# Mutating a nanobody against a Dyadobacter chenwenxiniae lipid-binding hydrolase

The target, a lipid-binding hydrolase from Dyadobacter chenwenxiniae: MKKYLLFSMLMLILGGCEKDNLPDKMPEVYVYANVNGEKFRYEGEEDYFAENKPWVPQFQLGAFLSDFEGLAFSTEDALSGKSQTLKINSATFSDSRYTEYSSGDYSNAGKPTNGKCTITHADNYVVEGTFYFDVYDEDGYGNKKLSIKDGRFRVKYN

The starting nanobody, numbered sequentially along the chain: QVQLVESGGGLVQAGGSLRLSCAASGRTSSIYLTGWFRQAPGKEREFVAVVRFISGSVDYAHSVKGRFTISRDNAKNTVYLQMNSLKPEDTAVYYCAVRLNEGDVPMRIYWGQGTQVTVSS

Backbone model:
Amino acid sequence: MKKYLLFSMLMLILGGCEKDNLPDKMPEVYVYANVNGEKFRYEGEEDYFAENKPWVPQFQLGAFLSDFEGLAFSTEDALSGKSQTLKINSATFSDSRYTEYSSGDYSNAGKPTNGKCTITHADNYVVEGTFYFDVYDEDGYGNKKLSIKDGRFRVKYN
Amino acid sequence: QVQLVESGGGLVQAGGSLRLSCAASGRTSSIYLTGWFRQAPGKEREFVAVVRFISGSVDYAHSVKGRFTISRDNAKNTVYLQMNSLKPEDTAVYYCAVRLNEGDVPMRIYWGQGTQVTVSS
């Protein structure tokens, strides 16, 4: 009895974490990641893109924290409308010091992303998923690797 | 693709002026913004100025505010950097860069090859 009272008082003193977890507080559009141990956090409405291009095919996602700071990637295939995992064939990250990190692509024989984008929800309006990839300095040829991990997103097609 | 060519660099005495140009060719209709950056030997690249194409707004690094002006000529697909009251610490290779808002992506930043600016005392 006294143990539960103390536990309840501690929860009240620490505040209402329950209100911070309410579903209606989630942003409509977000892109989160861990970039070499630091958080990337985009919760915008305007400075992002999400485009499914079945005719290529590919899916493209990008978000910018400022004019020259952000991340973007493209996949080897387009969204299917179901849960799926797609290889990331090309990616870019530009940090707050305007250092660009990238991968190779079909025209640039730089290092591979070794990355994947896993779609957890996709409909005609929104797509949600996770991602990870590696990028490198010197236009994707360099030895300074930047690992983007724990990527998560919910975006509206635009 | 987009190609960028910088010009207008050179040697100038402290207190003087130079006007740099960044001429864009290729898929210029997808350019969303153009920035100027500089890199001195042994130092990291630093931001100088940006012009945003849709809003027309501009921003500057604190170290150049009031001395440098970025402007755009859409008819020539060219962005300028007017540099006044130049100081020896402005000595660097100056690069223009663009951000595209569409294309064959990922959303890449394209860089010019640079133009040298040297300010002597």

All structures and effects on binding here are computed, and none has been measured in an experiment.

## Round 1: leucine 33 to valine, arginine 108 to lysine

The predicted effect of these mutations on binding is positive, and both enter the running best. In CDR3, Arg108 only grazes the target, whereas the shorter Lys108 forms a salt bridge with target Asp139. In CDR1, Val33 keeps leucine's contacts with target Asp67 and Phe68.

Binder Met107 gains a backbone hydrogen bond to target Thr92, and binder Arg99 trades a salt bridge with target Asp47 for packing against Phe68. The lysine's charge pairing plausibly helps, though it is not tested alone.

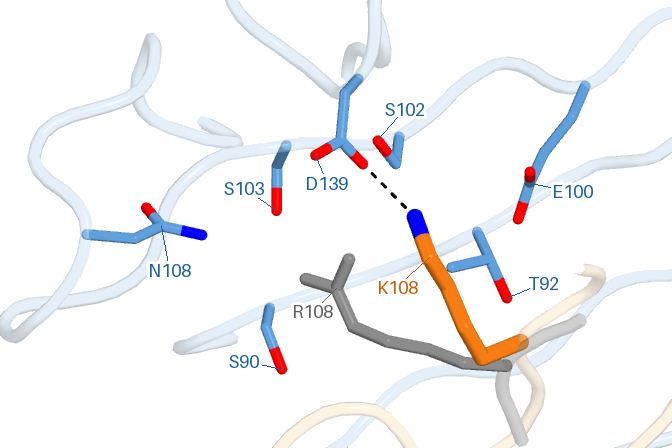
Arginine 108 to lysine near target Thr92, Glu100 and Asp139, with the old side chain gray, the new one orange and target residues blue. Dashes in these pictures mark polar contacts in a single prediction; the text goes by what most predictions agree on, which may be fewer bonds.

## Round 2: valine 98 to alanine, isoleucine 109 to valine

This variant is predicted to bind less strongly and is dropped. Both positions are in CDR3, and 98 hardly reaches target Phe68 either way. Val109 still rests against target Phe68 and Glu100 but lacks isoleucine's backbone hydrogen bond to Glu100. Binder Met107 also loses its hold on target Thr92, so trimming these side chains may unsettle the loop's backbone.

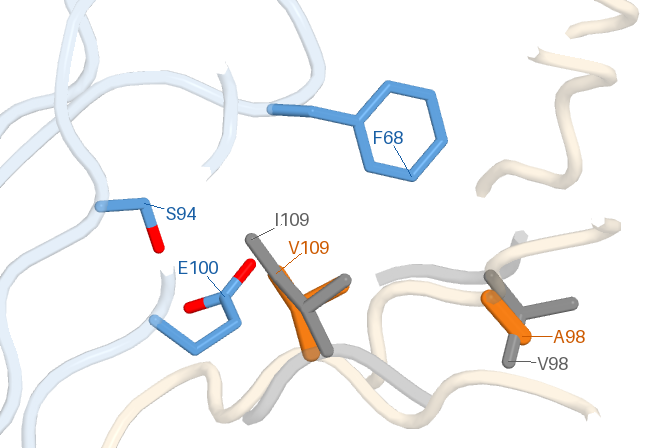
Isoleucine 109 to valine and valine 98 to alanine, with target Phe68, Ser94 and Glu100.

## Round 3: tyrosine 32 to glutamate, valine 105 to alanine, methionine 107 to phenylalanine

Against the target, this variant shows a computed gain in affinity and becomes the running best. In CDR3, Met107 lies against target Phe64, Gly70, Leu71, Thr92 and Phe93. Phe107 keeps all of these and the backbone bond to Thr92, and adds Ala72 and Ser94. A rigid ring probably covers this largely nonpolar strand surface better than a flexible chain.

The credit may be shared. CDR1 position 32 has no lasting contact and CDR3 position 105 only faint ones, but neighbouring binder Asp104 and Pro106 gain packing, even as Pro106 leaves target Phe49.

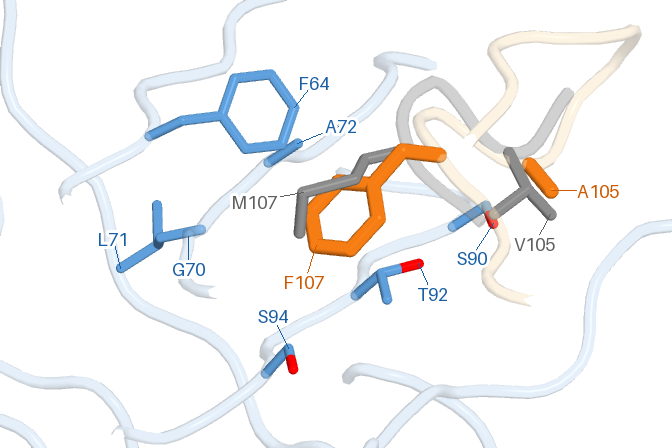
Methionine 107 to phenylalanine and valine 105 to alanine, with target Phe64, Ala72, Ser90 and Thr92.

## Round 4: valine 50 to tyrosine, alanine 97 to valine, alanine 105 to tyrosine

The modelled effect on binding is strongly negative, so the running best stands. Tyr50 in CDR2 adds a hydrogen bond to target Asp67. In CDR3, Val97 still meets target Phe68, and Tyr105 packs against target Ser90 and Ser103, bonding to the latter's backbone.

Only the packing of binder Asp104 against target Asp105 disappears, so the contacts explain little. All three side chains grow, and crowding is one possibility.

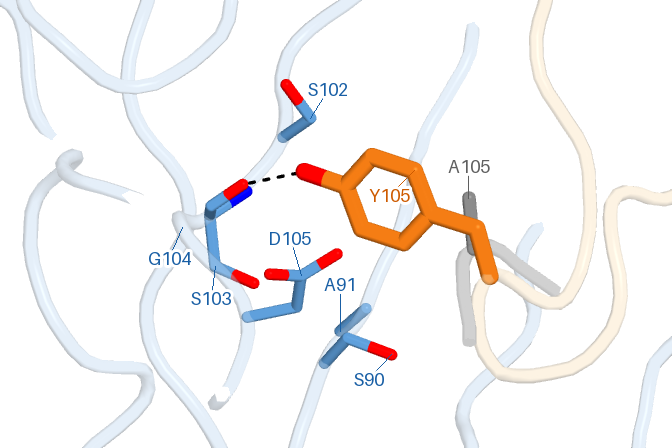
Alanine 105 to tyrosine, with target Ser90, Ser103 and Asp105.

## Round 5: phenylalanine 107 to threonine, lysine 108 to tyrosine

This variant is expected to bind far less strongly and is discarded. Small, polar Thr107 gives up the whole patch the ring covered, retaining just a brush with target Thr92. Tyr108 finds target Phe49 and Ala72 but has no charge to pair with Asp139. The nanobody shifts on the target, which suggests that the original pair anchors CDR3.

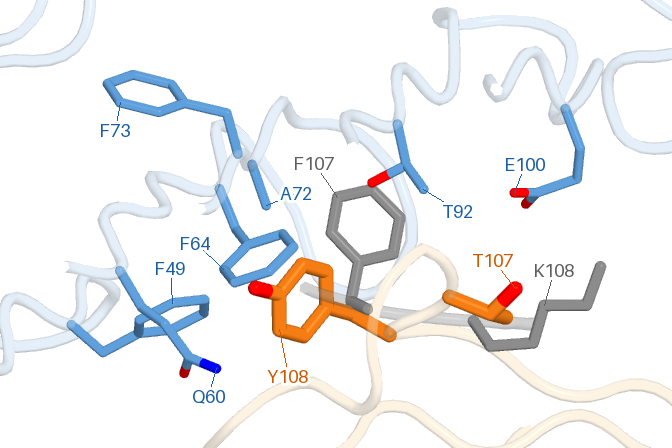
Phenylalanine 107 to threonine and lysine 108 to tyrosine, with target Phe49, Phe64, Ala72 and Thr92.

## Round 6: valine 33 to asparagine, threonine 34 to valine

Scored against the target, this CDR1 variant gives a predicted loss in affinity and is not kept. Asn33 still touches target Phe68 but replaces valine's packing against Asp67 with a hydrogen bond. Binder Arg52 also stops packing there, while position 34 remains marginal. The new bond may not repay the cost of stripping water from an amide.

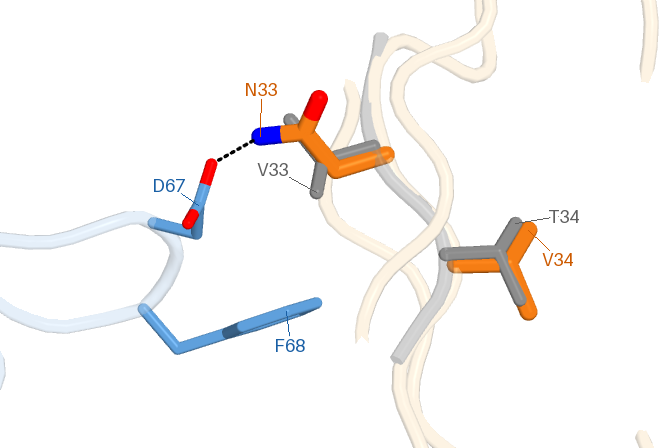
Valine 33 to asparagine and threonine 34 to valine, with target Asp67 and Phe68.

## Round 7: glycine 103 to glutamine, aspartate 104 to glycine, alanine 105 to leucine

The computed effect on binding is about neutral, leaving the running best unchanged. Binder Asp104 packs against target Asp105 and Tyr106 and makes a backbone hydrogen bond to Ser74, whereas Gly104 bonds to target Ser90. Gln103 finds no stable partner and Leu105 only skims the surface. This stretch of CDR3 appears able to exchange one set of contacts for another.

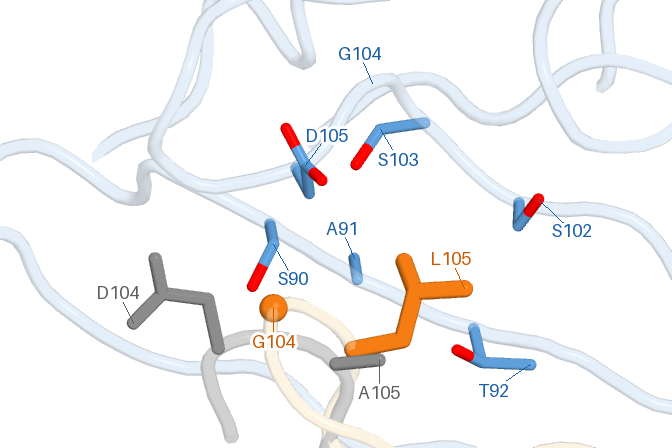
Aspartate 104 to glycine and alanine 105 to leucine, with target Ser90, Thr92 and Asp105.

## Round 8: arginine 52 to lysine, arginine 99 to histidine, alanine 105 to glutamine

This variant is predicted to bind much less strongly and is set aside. Lys52 in CDR2 preserves the salt bridge to target Asp67 but not arginine's packing. His99 in CDR3 keeps the bond to the Asp67 backbone and the Phe68 contact, yet no longer reaches target Phe64.

Gln105 gains a hydrogen bond to target Thr92, while binder Pro106 and Phe107 each shed some contacts. The arginines may matter for their reach and flat surface as well as their charge.

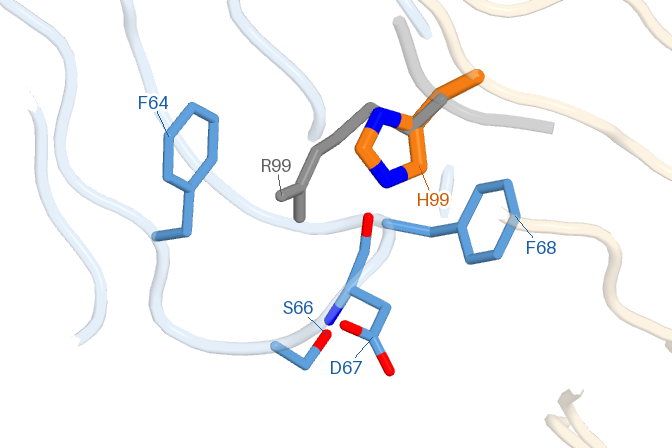
Arginine 99 to histidine, with target Phe64, Ser66, Asp67 and Phe68.

## Round 9: valine 50 to tyrosine, lysine 108 to leucine

The prediction for this variant is a large loss in affinity, and neither mutation is kept. Tyr50 again adds a hydrogen bond to target Asp67. Uncharged Leu108 loses the salt bridge to target Asp139 and finds nothing in its place. That is a likely cost, but Tyr50 also features in round 4, so either mutation could be responsible.

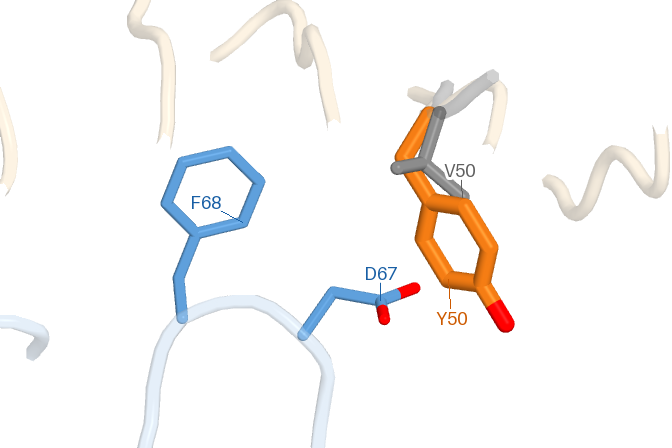
Valine 50 to tyrosine, with target Asp67 and Phe68.

## Round 10: threonine 34 to arginine, glycine 35 to aspartate, glycine 103 to arginine

The expected effect on binding is strongly negative, and the running best stays. Beforehand, CDR1 residues 34 and 35 lightly touch target Phe68, and CDR3 Gly103 brushes target Gln60. The variant cannot be placed reliably, so its contacts are unknown. Positions 34 and 35 usually lie in or beside a nanobody's core, where new charges could be disruptive.

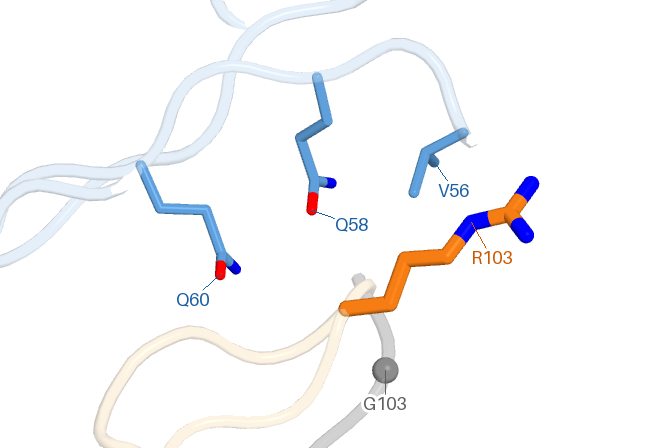
Glycine 103 to arginine, with target Val56, Gln58 and Gln60.

## Round 11: arginine 99 to leucine, phenylalanine 107 to leucine

As modelled, this variant binds far less strongly and is dropped. It yields no trustworthy bound structure, leaving only the old contacts to reason from. Both original CDR3 residues press against target Phe64. Leucine's side chain can neither donate a hydrogen bond to the backbone of target Asp67 nor match a ring's breadth, so two anchors may weaken together.

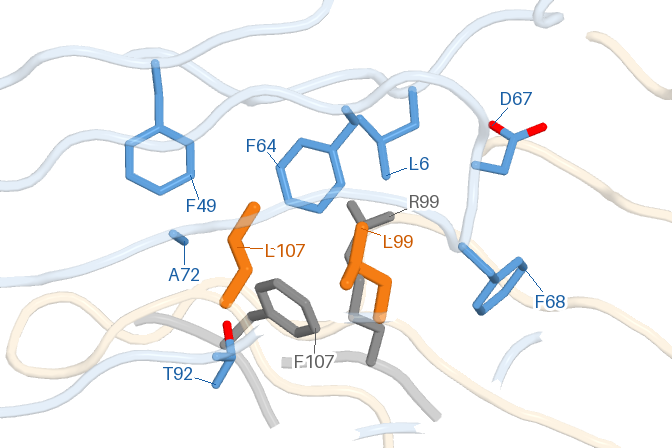
Phenylalanine 107 to leucine and arginine 99 to leucine, with target Phe64, Asp67, Phe68 and Thr92.

## Round 12: threonine 34 to glutamine, valine 50 to histidine, valine 98 to leucine

Against the target, this variant shows a large computed loss in affinity and is not carried forward. Binder positions 34 and 98 remain at the fringe of target Phe68. His50 keeps valine's packing and adds a hydrogen bond to target Asp67 and contact with Phe68. No contact is lost, so the interface offers no clear explanation.

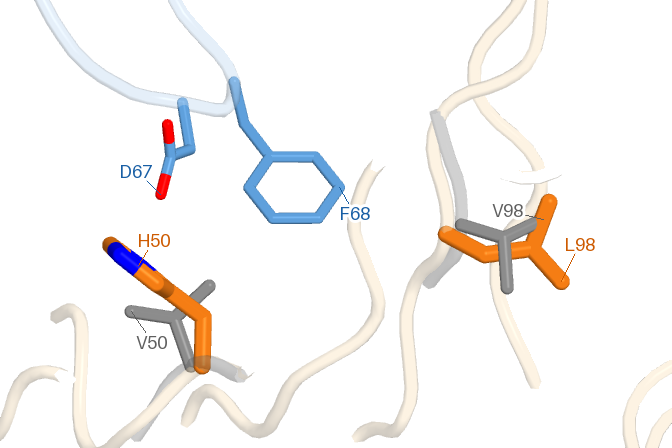
Valine 50 to histidine and valine 98 to leucine, with target Asp67 and Phe68.

## Round 13: glycine 103 to leucine, proline 106 to asparagine, phenylalanine 107 to leucine

The predicted effect of these CDR3 mutations is strongly negative, and none is kept. Leu107 retains the backbone bond to target Thr92 but stops packing against Thr92, Phe93 and Ser94. Asn106 abandons proline's contacts with target Ala72, Phe73, Ser90 and Ala91. New backbone bonds from Leu103 to target Lys53 and Gln60 apparently cannot offset the thinner coverage of the strands.

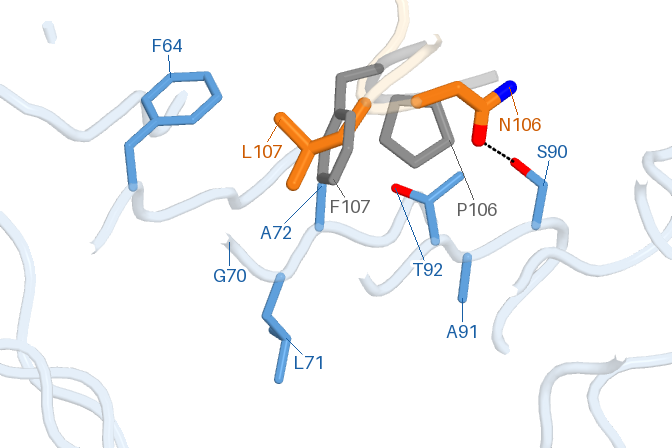
Phenylalanine 107 to leucine and proline 106 to asparagine, with target Phe64, Ala72, Ser90 and Thr92.

## Round 14: valine 33 to histidine, valine 50 to alanine

This variant is expected to bind much less strongly, so the running best holds. His33 adds a hydrogen bond to target Asp67, and both positions keep their packing partners. Elsewhere, despite some gains, binder Arg52 stops packing against Asp67 and binder Asp104 lets go of target Ser74 and Asp105. The valines may help seat the other loops, though the contacts are inconclusive.

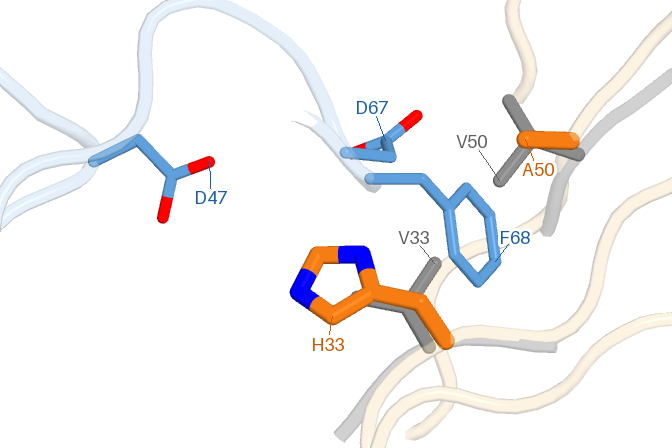
Valine 33 to histidine and valine 50 to alanine, with target Asp47, Asp67 and Phe68.

## Round 15: valine 33 to phenylalanine, glycine 35 to valine, aspartate 104 to phenylalanine

The computed result is a large loss in affinity, and the variant is discarded. No dependable binding geometry emerges. The two CDR1 mutations add bulk near target Phe68, while Phe104 replaces a polar residue lying against target Asp105 and Tyr106. Crowding is a reasonable guess, but no single mutation can be blamed.

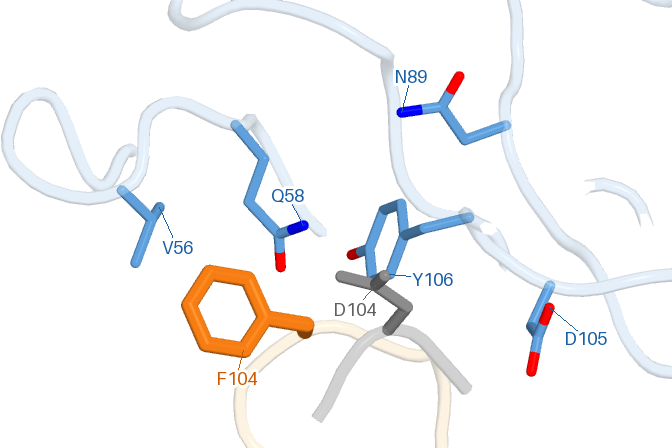
Aspartate 104 to phenylalanine, with target Gln58, Asp105 and Tyr106.

## Round 16: threonine 28 to isoleucine, leucine 100 to alanine, proline 106 to arginine

The predicted effect on binding is positive, and all three mutations join the running best. Positions 28 in CDR1 and 100 in CDR3 have no persistent target contact before or after. Of proline's partners, Arg106 keeps only target Ser90, but it adds a hydrogen bond to the backbone of target Ser103.

Binder Ala105 now settles against target Phe49, Gln60 and Phe73. Removing proline's constraint may let the loop reseat, although the other two mutations could contribute indirectly.

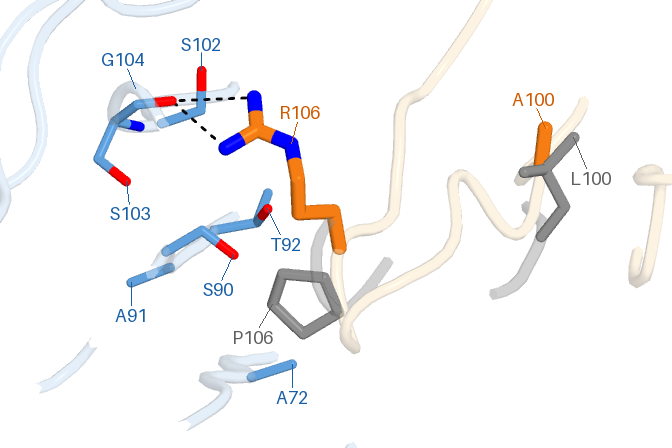
Proline 106 to arginine and leucine 100 to alanine, with target Ala72, Ser90 and Ser103.

## What this target wants from a binder

The best design overall combines rounds 1, 3 and 16, and is predicted to bind far better than the start, with a confidently modelled interface: QVQLVESGGGLVQAGGSLRLSCAASGRISSIEVTGWFRQAPGKEREFVAVVRFISGSVDYAHSVKGRFTISRDNAKNTVYLQMNSLKPEDTAVYYCAVRANEGDARFKIYWGQGTQVTVSS

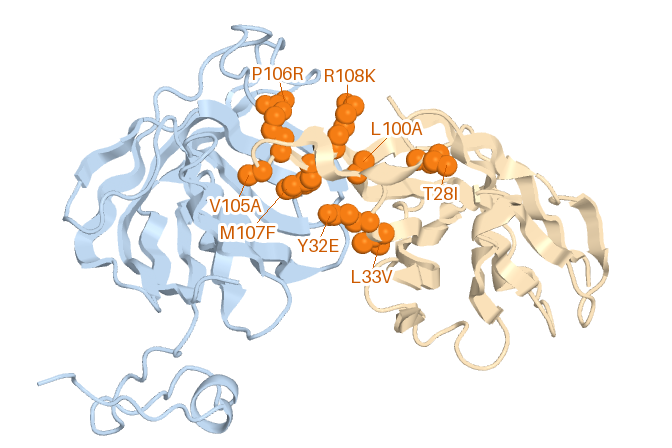
The final complex, with the target pale blue, the binder pale orange and side chains that differ from the start as orange spheres.

On the target's strands, the predictions favor a broad aromatic side chain at binder position 107, covering target Phe64, Gly70 to Ala72 and Thr92 to Ser94. Around it, they favor a small Ala105, Arg106 reaching the backbone of target Ser103, Lys108 paired with target Asp139, and Ile109 with its backbone bond to target Glu100.

At the target's Asp67 and Phe68 loop, they favor compact nonpolar binder residues (Val33, Val50, Ala97) alongside the long Arg52 and Arg99. The unmutated framework adds Phe37 and Trp111 against target Tyr98, and a salt bridge from Glu44 to target Arg97.

The predictions argue against shrinking binder residue 107, neutralizing 108, shortening the arginines at 52 and 99, or adding bulk or charge at 34 and 35. Every variant that gains a hydrogen bond to target Asp67 from position 33 or 50 also fares worse, so an extra bond is no guarantee of a better fit. Because the mutations always come in groups, these preferences are inferences about each position.